Designing a minibinder for a deazaflavin-dependent oxidoreductase

The target is a deazaflavin-dependent oxidoreductase of the nitroreductase family, from Actinomycetota.

Target sequence, possibly a single domain: MPPWAVGTVQGVDDRLVTRLAATRTIEITTIGRRSGQSVRIEIWWFHFENRFIITGTPGRRGWLANLRAEPRMTVHALGQDLPASARLVTDRAFRRRFFTQPNAEVGWYLSQSSLDELVDTAPMIEALLTT

Starting binder: QRRLIQLLIQMLRQFEEQMERMRRRHAQRRARRRARRRLAGSSSADGDDDDDDYEDDDEQYYAEMSFFMRQYQQMQQLLRLLMANQ

Backbone model:
Amino acid sequence: MPPWAVGTVQGVDDRLVTRLAATRTIEITTIGRRSGQSVRIEIWWFHFENRFIITGTPGRRGWLANLRAEPRMTVHALGQDLPASARLVTDRAFRRRFFTQPNAEVGWYLSQSSLDELVDTAPMIEALLTT
Amino acid sequence: QRRLIQLLIQMLRQFEEQMERMRRRHAQRRARRRARRRLAGSSSADGDDDDDDYEDDDEQYYAEMSFFMRQYQQMQQLLRLLMANQ
């Protein structure tokens, strides 16, 4: 990174990222695909390979449907409201590494579905913090 | 010994209280969702699975409750072993 770019890139401070990476249960606000109204839920997120990942077991998920229609979202964590954008995570190699990481909460997903099913069909997005 | 057993009993009570709070919070979120649907007067009336959707809260609740239940059961087993060896 060129020296003049240090501290000028739009994004979240590294100290905040470190604190956020230590959180698990957060809230997110999405825009309802049918109503256009804000929908706020509790959900786990995971900091893994320098990405913030939101996932679930296979099946229909309202949060995924909303984010596919409108990828802008808000992450509520550490008493802050952080604007973000969702990006689908479709790379099977990354998805397999994620679900095989040594993490007890990730183990819950494996208790509900096979690894192959999670890799193939689990909803998964990256939350890209935009401030 | 006896002090450890008493601490485990206290920790089990704390886990029970936390799980009960989680159940109540989950029930309250579901009740608020149903109330909002009724007040909005929308065609997404009772049982519409395509709503903007509160199923998401159910999965998170089941994930967290499963995690607490497993820990609670492990602590119960430890307590039973300690009491059997007195």

All structures and changes in binding here come from computation, not experiment.

Problem 1. What do Q60N and S66G, in the binder's second helix, do to the starting design?

Solution. Predicted affinity is higher, and this becomes the running best. The pose shifts. The shorter Asn60 keeps a hydrogen bond to the target's Trp44 backbone and adds one to Tyr109, but stops packing against Glu42 and Ile43. Gly66 gives up serine's bond to the target's Trp108. Neither mutation can be credited separately.

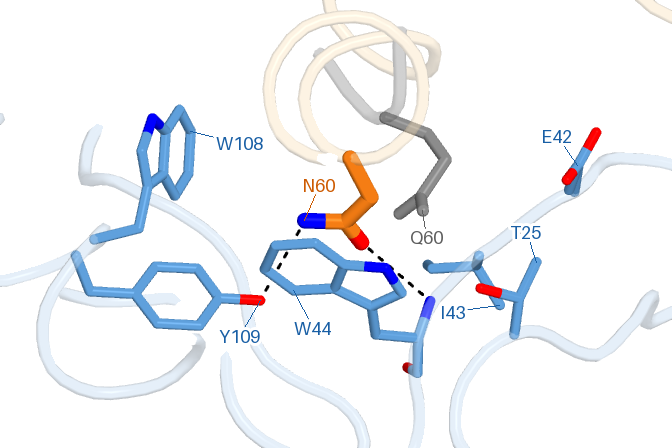
Q60N near the target's Trp44 and Tyr109, with the old side chain gray, the new one orange and target residues blue. These views use one predicted model apiece and draw its polar contacts as dashes; the description keeps to bonds found in a majority of the models.

Problem 2. How do D57R and E64Q compare with the running best?

Solution. They come out far behind in the prediction, with no reliable pose. The binder's Asp57 had hydrogen-bonded to the target's backbone at Gly62 and Trp63, a role arginine probably fills poorly. Any benefit from removing the binder's Glu64 charge beside the target's Glu42 is hidden.

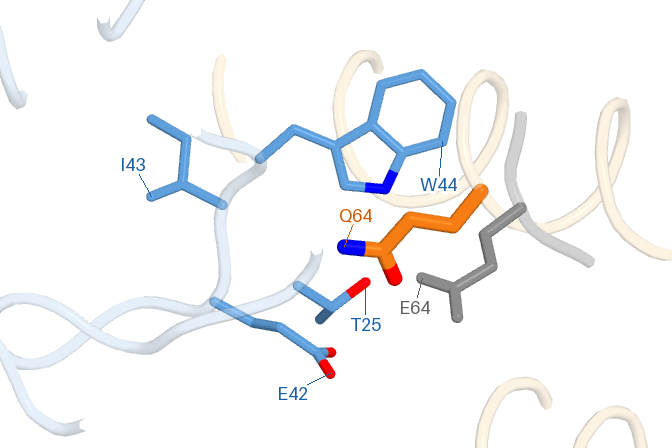
E64Q beside the target's Thr25, Glu42 and Trp44.

Problem 3. What follows from R36E in the first helix, with D50A, D51A and A63F in the second?

Solution. The binder is much less likely to bind, by the model, and its placement is uncertain. Its Arg36 had no lasting contact, Asp50 and Asp51 grazed the target's Arg33 region, and Ala63 lay against the target's Trp44 and Trp108. The cause cannot be isolated.

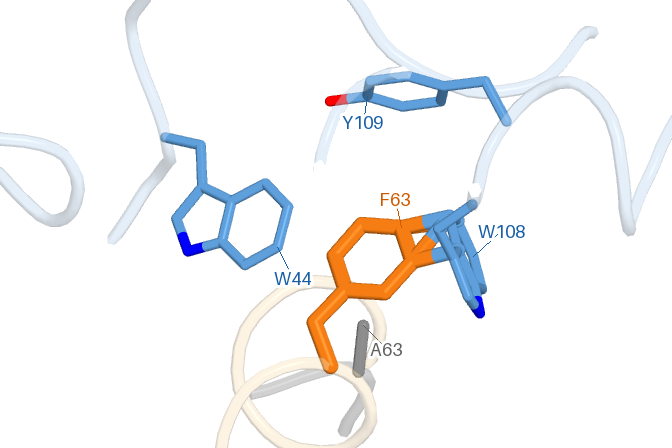
A63F with the target's Trp44, Trp108 and Tyr109.

Problem 4. How does the binder fare with D57N and A63H?

Solution. The pair is computed to be strongly unfavorable, leaving no trustworthy pose. Asparagine keeps aspartate's shape without its charge, possibly weakening the bonds to the target's backbone. Histidine beside the target's tryptophans could also be responsible.

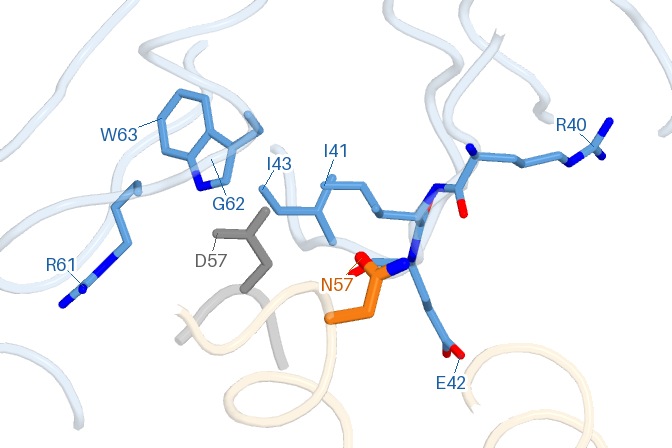
D57N, laid onto the earlier pose, near the target's Gly62 and Trp63.

Problem 5. What happens with D52E alone?

Solution. Predicted affinity is essentially unchanged, so the running best stays. Neither acid holds a steady contact from this second-helix position. A salt bridge appears elsewhere, between the binder's Arg29 and the target's Glu27, without evident benefit.

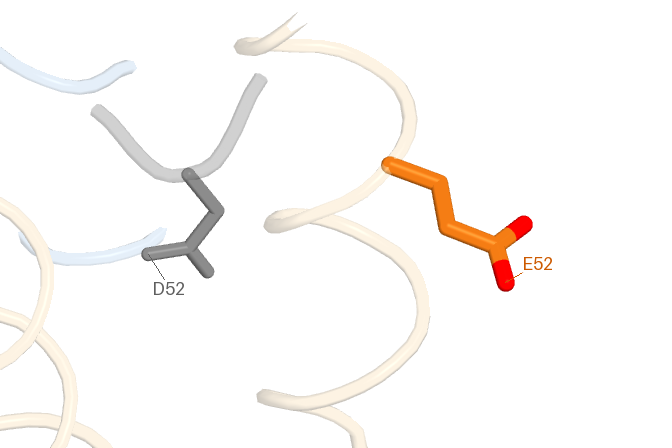
D52E, with the old binder laid onto the new pose and no target residue close enough to draw.

Problem 6. Where do R25L and D57L leave the design?

Solution. Far behind in the prediction, without a dependable pose. Leucine's hydrocarbon side chain can replace neither the first-helix salt bridge from Arg25 to the target's Glu42 nor the hydrogen bonding of the binder's Asp57. Either loss could matter.

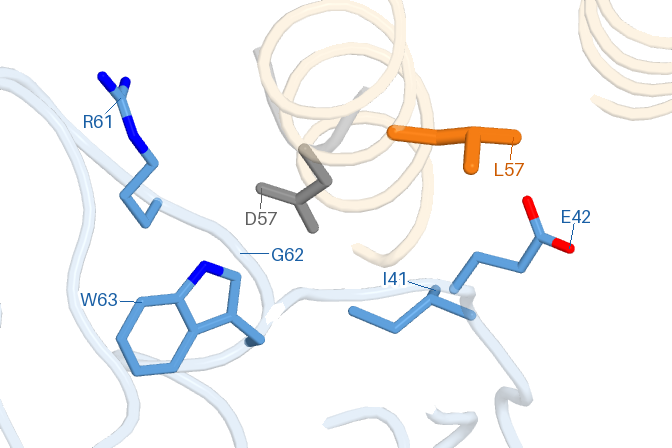
D57L near the target's Ile41, Gly62 and Trp63.

Problem 7. What is the effect of Y54F with E59N?

Solution. The modelled interface deteriorates sharply, and no pose is convincing. The binder's Tyr54 had no regular partner, whereas Glu59 hydrogen-bonded to the target's Thr57 and formed a salt bridge with Arg61. Losing those links is a plausible cause.

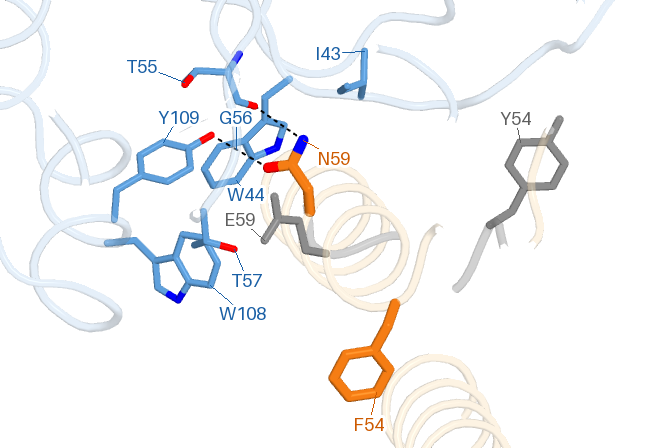
E59N and Y54F with the target's Thr57, Trp108 and Tyr109.

Problem 8. What does D53Q do by itself?

Solution. Predicted affinity is much lower, and the binder cannot be placed reliably. Its Asp53 had no stable contact, so the contacts do not explain this.

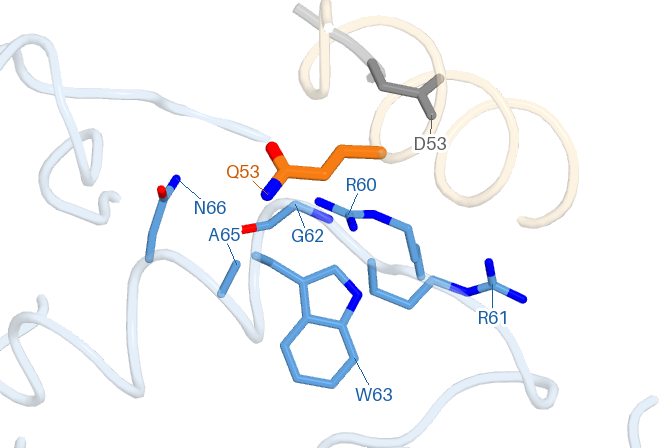
D53Q, laid onto the earlier pose, near the target's Arg60, Arg61 and Asn66.

Problem 9. How do D48Q and E59Y perform?

Solution. They are computed to be highly unfavorable, with the pose unresolved. The binder's Asp48 only brushed the target's Arg34. Tyrosine cannot reproduce Glu59's salt bridge to the target's Arg61, which may matter in this arrangement.

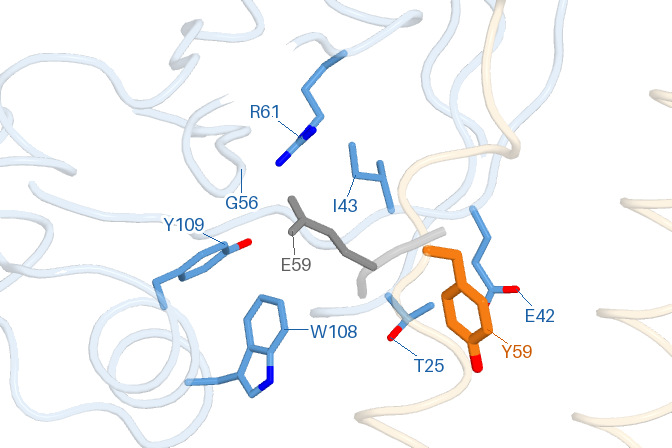
E59Y, laid onto the earlier pose, near the target's Arg61 and Trp108.

Problem 10. What comes of D56Y with D57H?

Solution. The design is less likely to bind, by the model, and has no credible pose. The binder's Asp56 had rested against the target's Arg61, and Asp57 against Gly62 and Trp63. Rings may suit this polar spot less well than small acids.

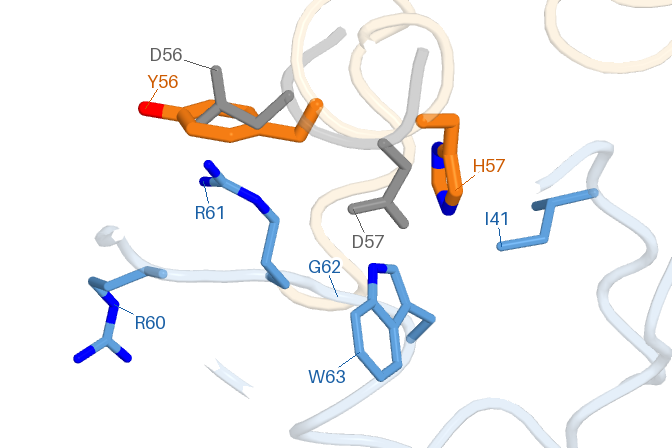
D57H and D56Y near the target's Arg61, Gly62 and Trp63.

Problem 11. What does A40R, in the binder's connecting loop, change?

Solution. It comes out ahead in the prediction and joins the running best. Alanine had no persistent contact, and arginine merely skims the target's Ser35, too little to explain the gain.

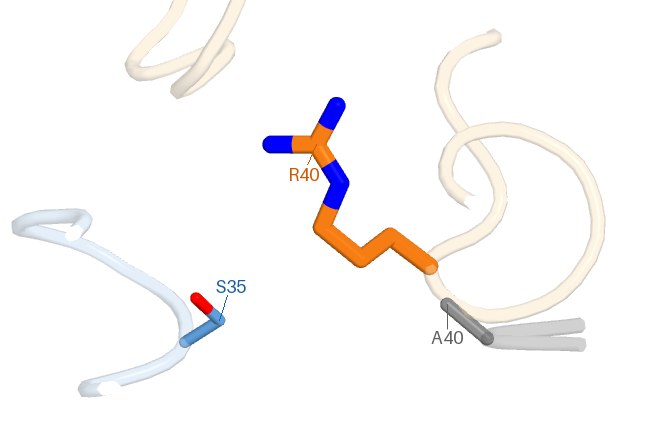
A40R near the target's Ser35, with the old binder laid onto the new pose.

Problem 12. How does A63F fare together with E64I?

Solution. The modelled interface improves, and both mutations are kept. In a shifted pose, Phe63 extends alanine's packing on the target's Trp44 and Trp108 to Thr57, Tyr109 and Gln112, while its backbone bonds to Trp108. Ile64 gives up a hydrogen bond to the target's Thr25 and packs against Ile43 and Trp44. Nonpolar side chains plausibly suit this aromatic surface, though A63F fared badly with different companions in step 3.

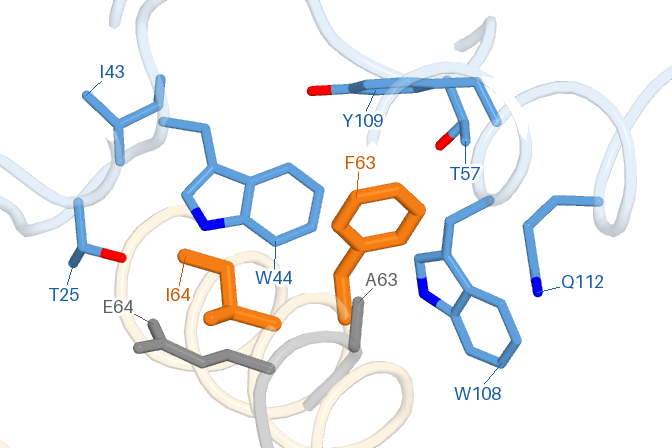
A63F and E64I against the target's Ile43, Trp44, Trp108 and Tyr109.

Problem 13. What results from E59R and F63N?

Solution. The prediction is about level, and neither is adopted. Arg59 replaces a salt bridge to the target's Arg61 with like charges close together. Asn63 loses the ring's packing but hydrogen-bonds to the target's Trp108 and Gln112, perhaps compensating. Neither Glu59 nor Phe63 appears indispensable in this binder.

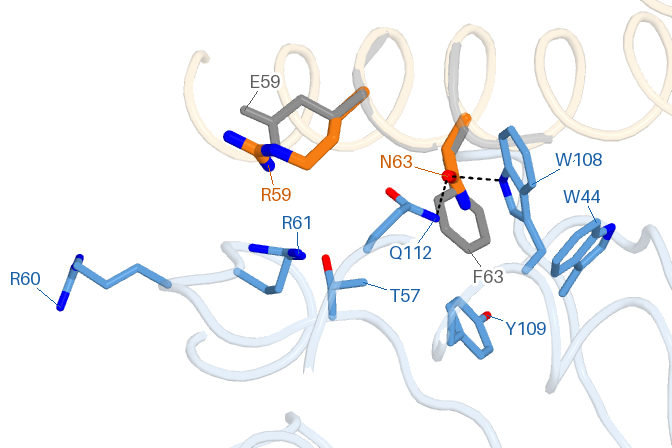
F63N and E59R with the target's Arg61, Trp108 and Gln112.

Problem 14. How does the design respond to G66T and Q73M?

Solution. Predicted affinity is far lower. Gly66 lightly touched the target's Trp108, whereas neither Thr66 nor either residue at position 73 holds a contact. The pose shifts, and the binder's Arg29 loses its salt bridge to the target's Glu27. Threonine's branched side chain may disturb the fit, but it is not tested alone.

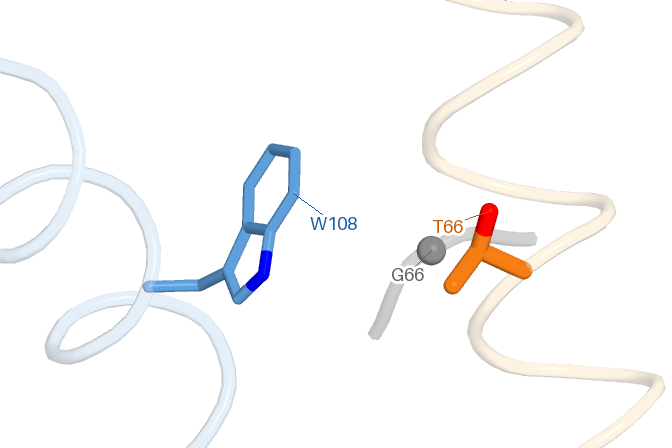
G66T beside the target's Trp108.

Problem 15. What do D48A, D52E, D53Q and R70H do together?

Solution. They are computed to be favorable, giving a new running best. Ala48 gains packing against the target's Arg34. The longer Glu52 keeps the salt bridges Asp52 has by now formed with the target's Arg33 and Arg34, and also reaches Arg60. Gln53 trades links to the target's Arg33 and Asn66 for a hydrogen bond to the Arg40 backbone. His70 packs on the target's Trp108, as arginine did. Context seems important, since D52E alone was neutral and D53Q alone strongly unfavorable in the earlier binder.

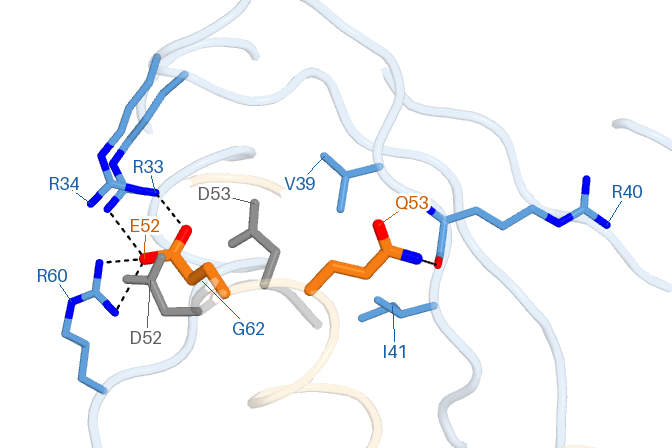
D53Q and D52E with the target's Arg33, Arg34, Arg40 and Arg60.

Problem 16. What does F67I do on its own?

Solution. The binder is less likely to bind, by the model. Ile67 retains packing on the target's Trp44, Glu105 and Trp108 but loses Ala104. The larger, flat ring probably covers this patch better.

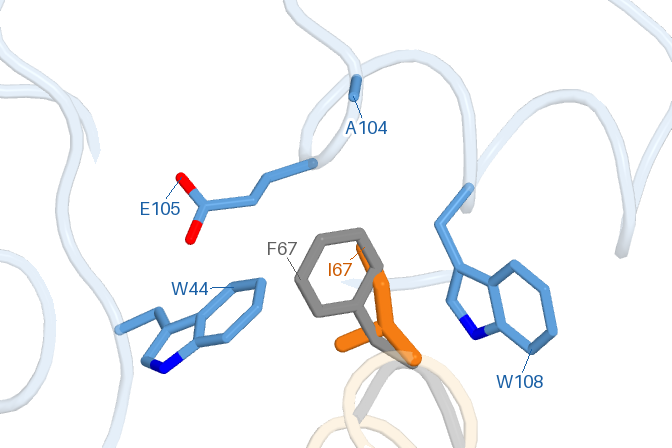
F67I among the target's Trp44, Ala104, Glu105 and Trp108.

Problem 17. How do A45I, D49T, E52N and F63I compare with the running best?

Solution. They come out behind in the prediction, and the pose shifts. The binder's positions 45 and 49 lose their hold on the target's Arg34 and Ser35, and neutral Asn52 forfeits the salt bridges. Ile63 keeps the backbone bond to the target's Trp108 without the ring's packing. Any of these losses could contribute.

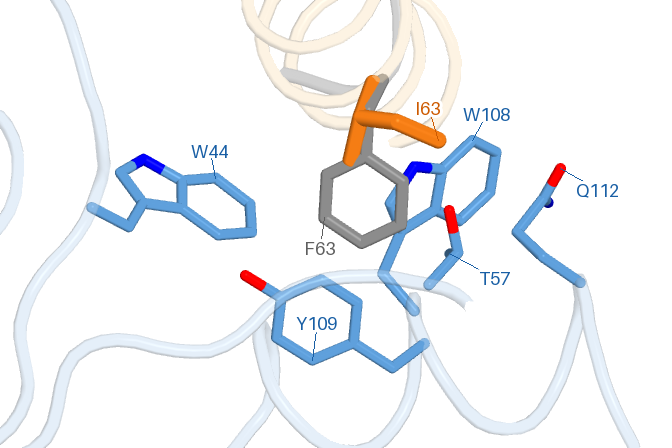
F63I with the target's Trp44, Trp108 and Tyr109.

The best design overall comes from step 15, carrying A40R, D48A, D52E, D53Q, Q60N, A63F, E64I, S66G and R70H. It is far ahead of the start in the prediction, and its interface is modelled with confidence.

Final binder: QRRLIQLLIQMLRQFEEQMERMRRRHAQRRARRRARRRLRGSSSADGADDDEQYEDDDENYYFIMGFFMHQYQQMQQLLRLLMANQ

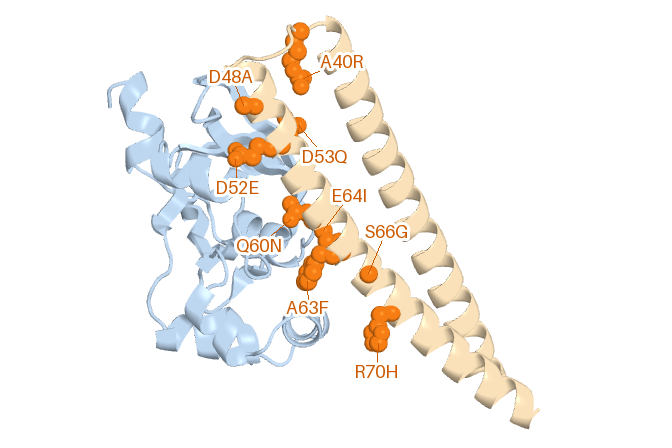
The final complex, with the target pale blue, the binder pale orange and mutated side chains as orange spheres.

The predictions favor a second helix with an acidic stretch followed by a nonpolar one. The binder's Asp49 and Glu52 meet the target's arginine-rich loops, while Gln53, Asp56, Asp57 and Asn60 hydrogen-bond to its backbone. Further along, the binder's Phe63, Ile64 and Phe67 cover the surface around the target's Trp44 and Trp108, with the clearest evidence for a ring at 67. From the first helix, Arg25 and Arg29 pair with the target's Glu42, and the binder's loop favors arginine at 40 for reasons that remain unclear.

The predictions argue against replacing the binder's Asp57, enlarging Gly66, or neutralizing Asp49 and Glu52, although each of these changes was tested only alongside others.